Edits to a minibinder against an archaeal lipoprotein

A tryptophan on one of the target's strands marks the binding site. The target is a lipoprotein from unclassified archaea, and the starting design, an 84-residue minibinder, lays its first strand across this tryptophan and along the target's C-terminal stretch. All structures and outcomes here are computed, and none is measured in an assay.

Target sequence: MKKIFAALLVIFLAGCTQTEYSLNDVCTSPEGASMKLLDAIQIAANSECADEGTLTQIYNCNNVTGTWWIDMSVIDAEGCSPACVVSVEDNSATVNWRCTGLIQ

Starting design: GSIDYWVQADALPKNPNLRYYEVRFTLPSGEILDVTFEAEPQADPRKFDINETLKDDTPVKMIRNGETRTITGKELKDILRAAL

The predicted pose of the binder on its target:
Amino acid sequence: MKKIFAALLVIFLAGCTQTEYSLNDVCTSPEGASMKLLDAIQIAANSECADEGTLTQIYNCNNVTGTWWIDMSVIDAEGCSPACVVSVEDNSATVNWRCTGLIQ
Amino acid sequence: GSIDYWVQADALPKNPNLRYYEVRFTLPSGEILDVTFEAEPQADPRKFDINETLKDDTPVKMIRNGETRTITGKELKDILRAAL
Repeated sequence: MKKIFAALLVIFLAGCTQTEYSLNDVCTSPEGASMKLLDAIQIAANSECADEGTLTQIYNCNNVTGTWWIDMSVIDAEGCSPACVVSVEDNSATVNWRCTGLIQ
Repeated sequence: GSIDYWVQADALPKNPNLRYYEVRFTLPSGEILDVTFEAEPQADPRKFDINETLKDDTPVKMIRNGETRTITGKELKDILRAAL
């Protein structure tokens, strides 16, 4: 009698690789200032961004403006994807409302 | 038709009266226009109105089909209107 082994393991590894930032990764401004991601997270967590919503672990560096971007989760964002934006130049942190919409 | 957009407006620490706008337009054809420009903050940061925000003479950096060109705010608005 043959025993049928039904071990079906289907792992879909999507070809989508999110950029993984290390806490020591650095964002540099056009003026030459720089800031580690770890420092940006700490600044954001102690800023008004933390009053507006919850910081996520989705990060990006904008070298044109010299800013770290930390995606936020906010209740009632209404087609917006807010982020806490930390300036590497002056250590400020503000909420930026990134929004979608239509032109008709 | 209609044009989908995604917009963000970064603060500029050296000039607090301005924002650095990054906008992605998806035209009805499916064509993508990525643009950047500097302009005054919107009255409501959650409601983007390109006609209010972008002046006709403002330089706009546009990436279209992998090529970067500098156009005017008027030229961008004409492109968008023609795509509708």

Edited positions always belong to the binder. The first variant changes Y to H at position 5, where the tyrosine packs against target residues T100 through I103 and forms a backbone hydrogen bond with G101. The modelled complex is about as tight as the starting one. Histidine covers only target G101 and L102 but keeps the backbone bond, which may be enough to compensate. The starting design is retained.

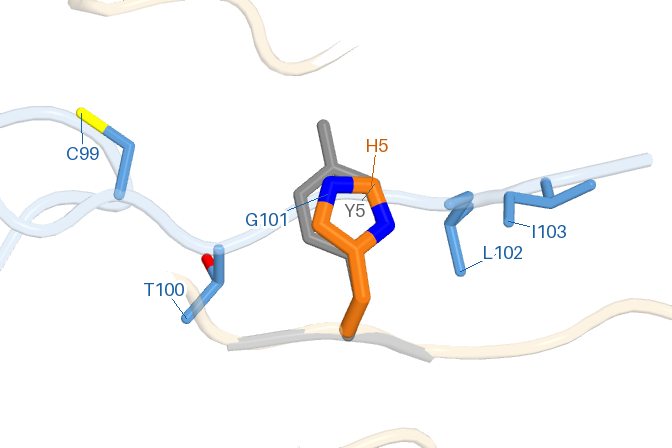
Y to H at position 5 beside target C99 through I103, with the old binder laid onto the new pose, the old side chain gray, the new one orange and target residues blue. Here and below, any dashes link polar atoms that lie close in one sampled model; a bond that most other predictions lack is treated as absent in the text.

R to N at position 46 replaces a loop arginine resting on target W97. Predicted affinity seems unchanged, and the edit is not kept. Asparagine only grazes target W97 and C99, suggesting that the arginine contact contributes little.

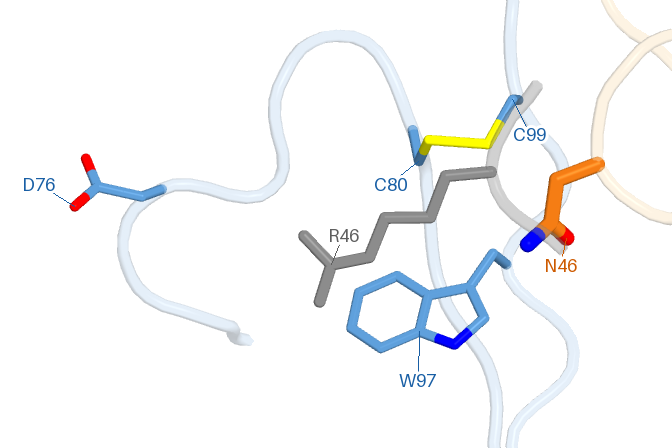
R to N at position 46, with target D76, C80, W97 and C99.

The next variant combines F to W at position 25 with L to A at position 84. Both original residues touch target I103, and the leucine also reaches Q104. With these edits, binding is expected to be comparable, so neither is kept. Tryptophan still meets I103, while alanine has no stable contact. Either both changes are harmless or they offset each other.

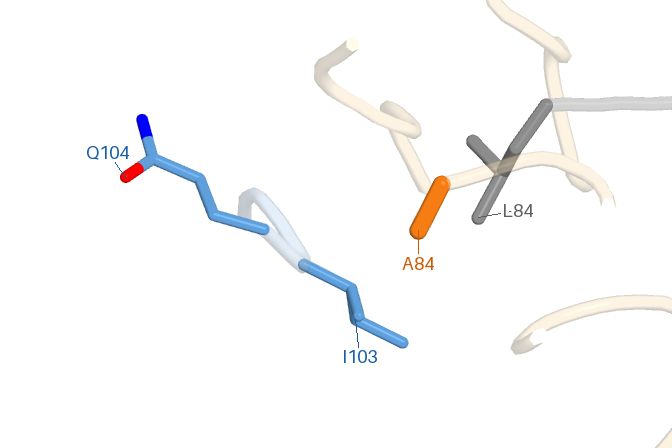
L to A at position 84, with target I103 and Q104.

D to S at position 4 comes with A to E at position 9. The aspartate lies against target L102, and the alanine's backbone bonds to target N96. The pair leaves predicted binding as it is and is set aside. Serine merely brushes target G101 and L102, and glutamate preserves the N96 bond, which needs no particular side chain.

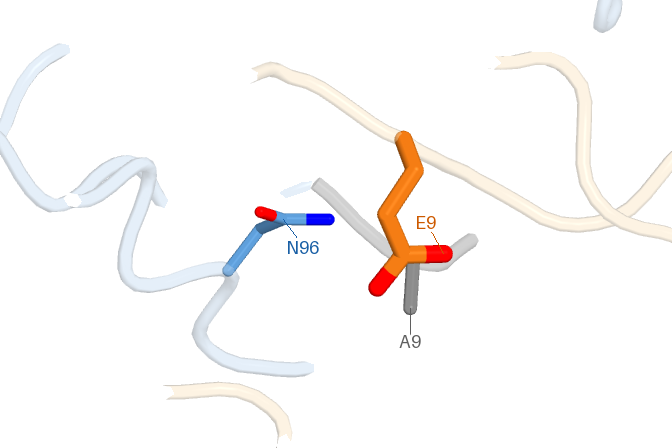
A to E at position 9, with target N96.

D to H at position 4 replaces the same aspartate beside target L102. The computed verdict is beneficial, and this variant becomes the best design so far. Histidine also packs against L102, and binder R46 gains contact with target C99 as binder V7 loses it. A largely uncharged ring probably suits the leucine better than a carboxylate does.

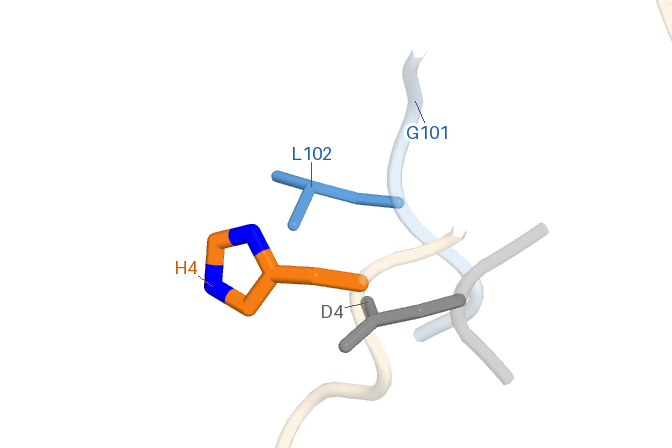
D to H at position 4, with target G101 and L102.

P to L at position 13 removes a loop proline that sits against target P30 and T65. This edit weakens the predicted interaction and is dropped. Leucine meets target E89 instead, suggesting that the compact, rigid proline holds the loop in its original place.

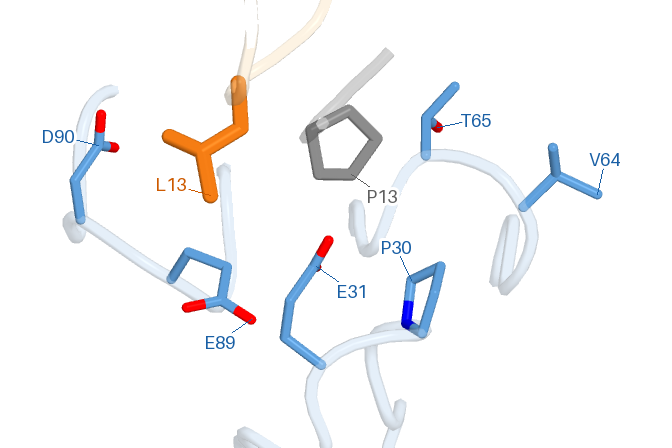
P to L at position 13, with target P30, E31, V64, T65, E89 and D90.

E to D at position 22 shortens a second-strand side chain that hydrogen-bonds to target N62. The modelled complex is less tight than that of the best design so far. Aspartate keeps the charge but makes no lasting contact, probably because it falls short of the asparagine.

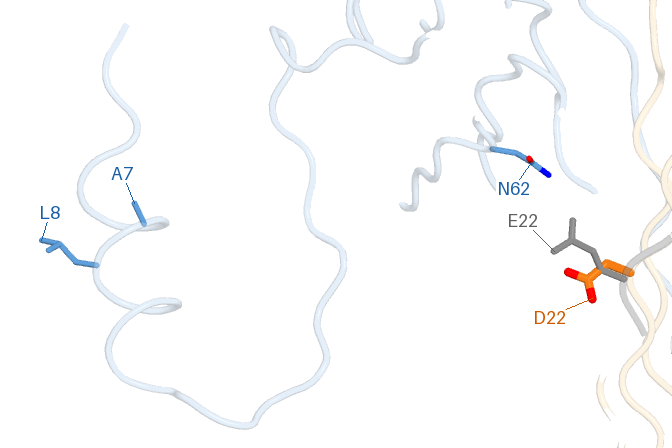
E to D at position 22, with target A7, L8 and N62.

V to F at position 7 is paired with E to K at position 67. The valine has a backbone bond with target C99, and the glutamate has no stable target contact. Predicted affinity appears higher, and both edits are carried forward. Phenylalanine keeps the bond and packs against C99, while binder W6 gains contact with C99 and a hydrogen bond to the backbone of target R98. Lysine stays off the interface. Added packing is a plausible cause, but neither edit is tested alone.

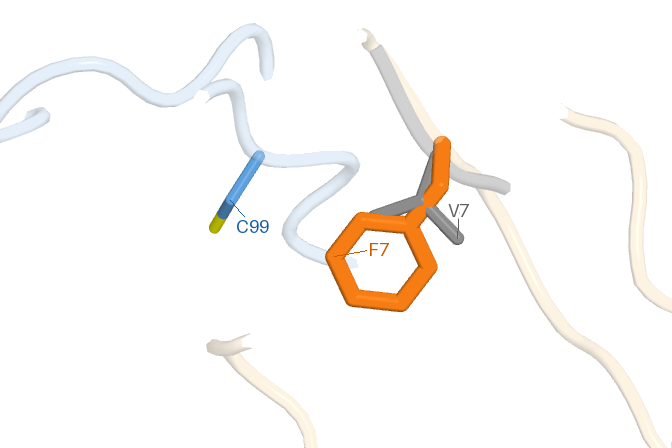
V to F at position 7, with target C99.

P to A at position 41 alters a loop residue with no persistent target contact. Binding is predicted to be poorer, so the proline stays. Alanine makes no contact either, but binder W6 loses its new contacts while binder D10 and K14 gain polar ones. The cause is unclear, though a more flexible loop may contribute.

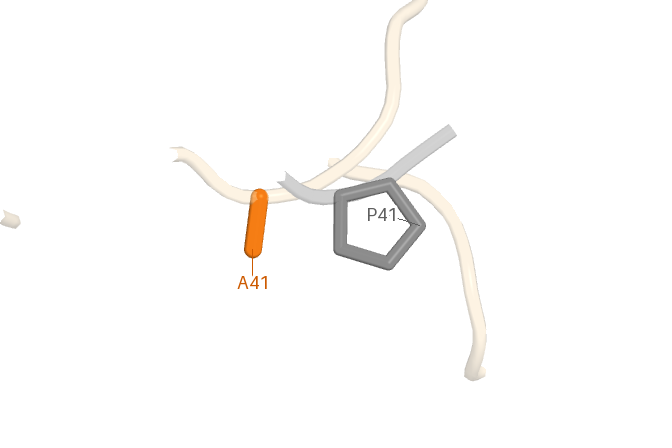
P to A at position 41, with no target residue close enough to be drawn.

A to P at position 11 changes a first-strand residue that only grazes target T65. Modelled binding weakens sharply. Proline reaches target V85, but binder W6 loses its bond to target R98 and binder P13 leaves target P30. Proline restricts the backbone and lacks an amide hydrogen, so it probably distorts the strand.

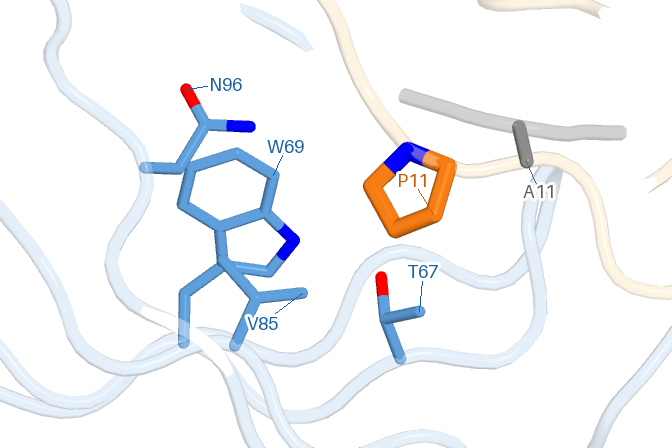
A to P at position 11, with target T67, W69, V85 and N96.

D to S at position 10 replaces an aspartate lying against target W69, the tryptophan that marks the site. The computed verdict is strongly detrimental. Serine touches target T65 instead, and the same W6 and P13 contacts of the binder disappear. Aspartate's greater reach or its charge may help seat the strand over W69.

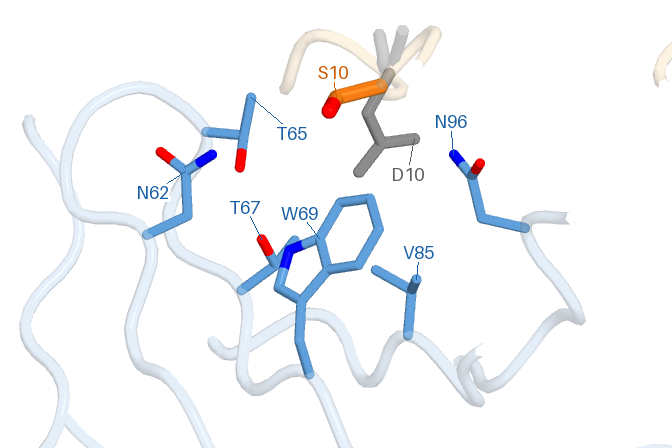
D to S at position 10, with target N62, T65, T67, W69, V85 and N96.

Y to W at position 5 enlarges the ring spanning target T100 through I103. This edit strengthens the predicted interaction and joins the best design so far. Tryptophan keeps the G101 backbone bond, extends the packing to target C99 and hydrogen-bonds to the backbone of L102. Its broader surface and added bond likely outweigh the contacts lost between binder W6 and C99 and between binder F25 and I103.

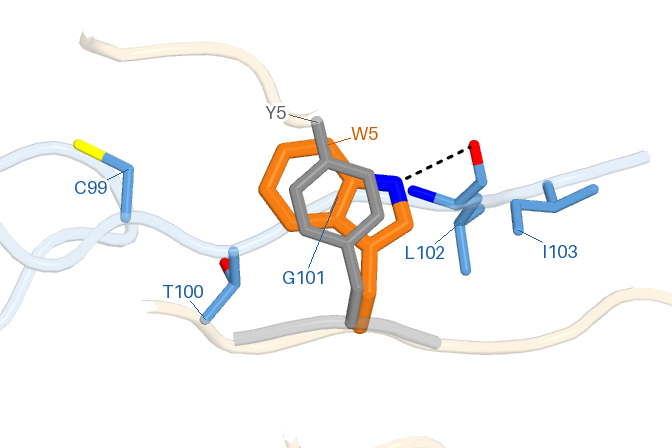
Y to W at position 5, with target C99 through I103.

P to H at position 13 again replaces the proline against target P30 and T65. The modelled complex is far less tight than that of the best design so far. Like leucine, histidine moves to target E89. The pose shifts, and binder K14 and Y20 lose contact with target E31 and V64, respectively. Both substitutions suggest that proline's shape positions this loop.

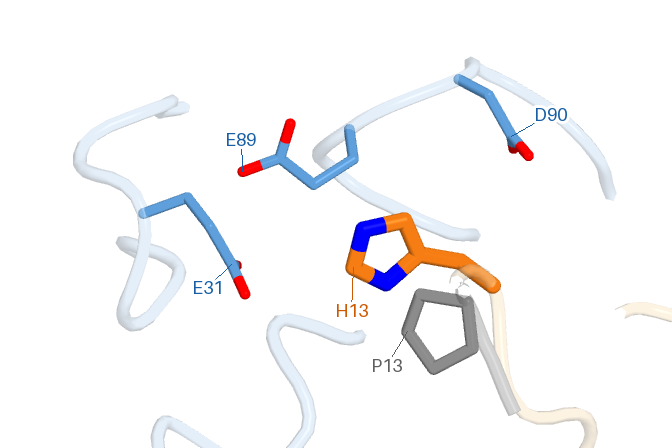
P to H at position 13, with target E31, E89 and D90 and the old binder laid onto the new pose.

V to Y at position 23 enlarges a second-strand residue with no stable target contact. Predicted affinity appears much lower. Tyrosine gains no contact, and binder W5 and W6 lose their bonds to the backbone of target L102 and R98. The bulky ring may disturb the binder's own packing and, through it, the neighboring strand.

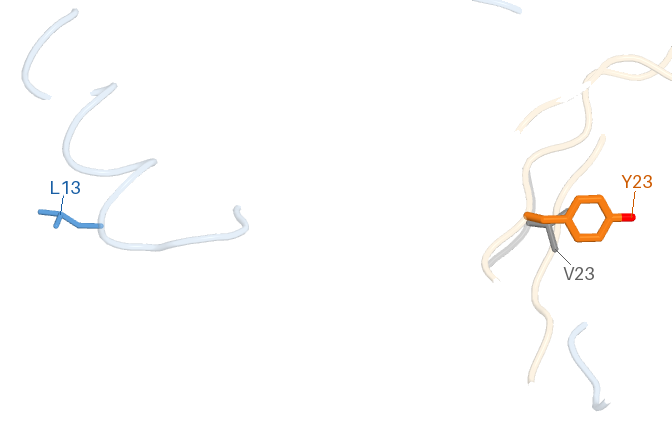
V to Y at position 23, with target L13.

A to M at position 9 replaces the alanine whose backbone bonds to target N96. Binding is expected to be much poorer. That bond survives, but the pose shifts, and binder W6 loses its bond to target R98. Length alone is an unlikely explanation, since glutamate was tolerated in an earlier paired edit, and the contacts leave the cause open.

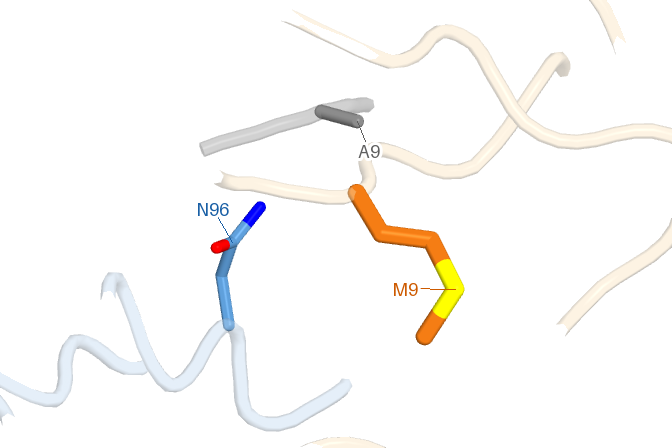
A to M at position 9, with target N96.

A to F at position 11 is combined with R to G at position 24. The original residues only brush target T65 and F5, respectively. Together the edits greatly weaken modelled binding. Phenylalanine still just grazes T65, glycine has no stable contact, and binder W6 and P13 lose their R98 bond and P30 contact with the target. Crowding or a loosened strand could be responsible, and the two edits cannot be separated.

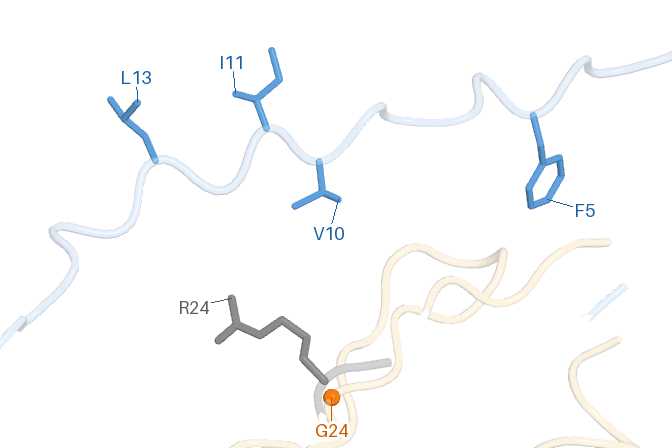
R to G at position 24, with target F5, V10, I11 and L13.

Y to A at position 20 removes a ring that covers target V64 and T65. The computed verdict is strongly detrimental. The variant's placement on the target is too uncertain for new contacts to be read, but the ring plausibly anchors the second strand on this partly nonpolar patch.

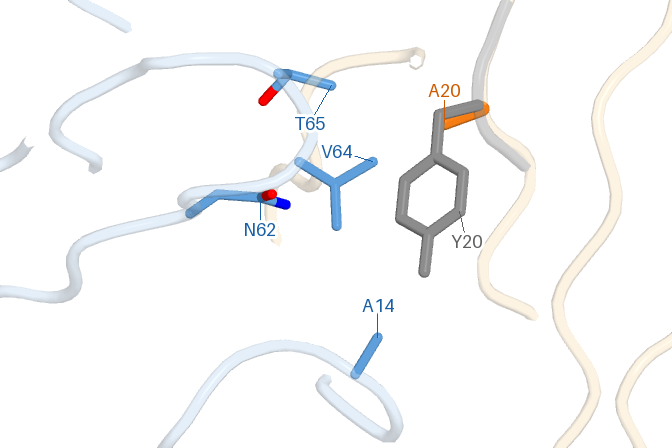
Y to A at position 20, with target A14, N62, V64 and T65 and the variant laid onto the earlier design's pose.

L to W at position 84 enlarges the terminal residue lying against target I103 and Q104. This edit greatly weakens the predicted interaction and is dropped. Tryptophan keeps both contacts, and binder I3 and F25 now pack against I103, but binder H4 leaves target T100 and binder W6 loses its R98 bond. Since alanine was tolerated in a paired edit, excess bulk is the likely problem.

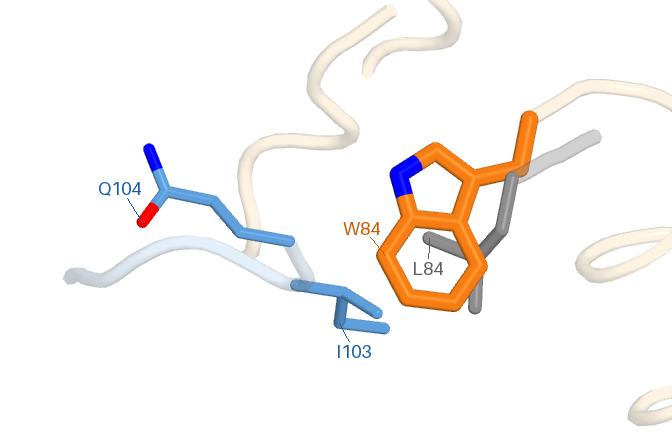
L to W at position 84, with target I103 and Q104.

The best design overall carries D to H at position 4, Y to W at position 5, V to F at position 7 and E to K at position 67. It is predicted to bind far better than the starting design, with a confidently modelled interface.

Final design: GSIHWWFQADALPKNPNLRYYEVRFTLPSGEILDVTFEAEPQADPRKFDINETLKDDTPVKMIRNGKTRTITGKELKDILRAAL

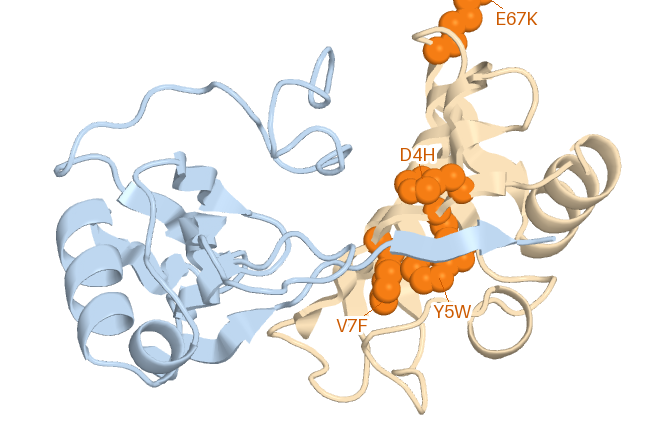
The whole final complex, with the target pale blue, the binder pale orange and side chains that differ from the start as orange spheres.

The predictions favor a binder strand whose backbone bonds to target N96, C99, G101 and I103 and whose side chains cover that stretch with rings. These are histidine at position 4, tryptophan at 5, the original tryptophan at 6 and phenylalanine at 7, although the phenylalanine is supported only together with lysine at 67. They also favor binder D10 against target W69, P13 against target P30 and T65, Y20 over target V64 and T65, and E22 for its reach to target N62. Binder position 46 appears more forgiving.

The predictions disfavor shortening the side chains at binder positions 10, 20 and 22, replacing the prolines at 13 and 41, and introducing methionine at 9, proline at 11 or large rings at 23 and 84. Phenylalanine at 11 combined with glycine at 24 is also disfavored.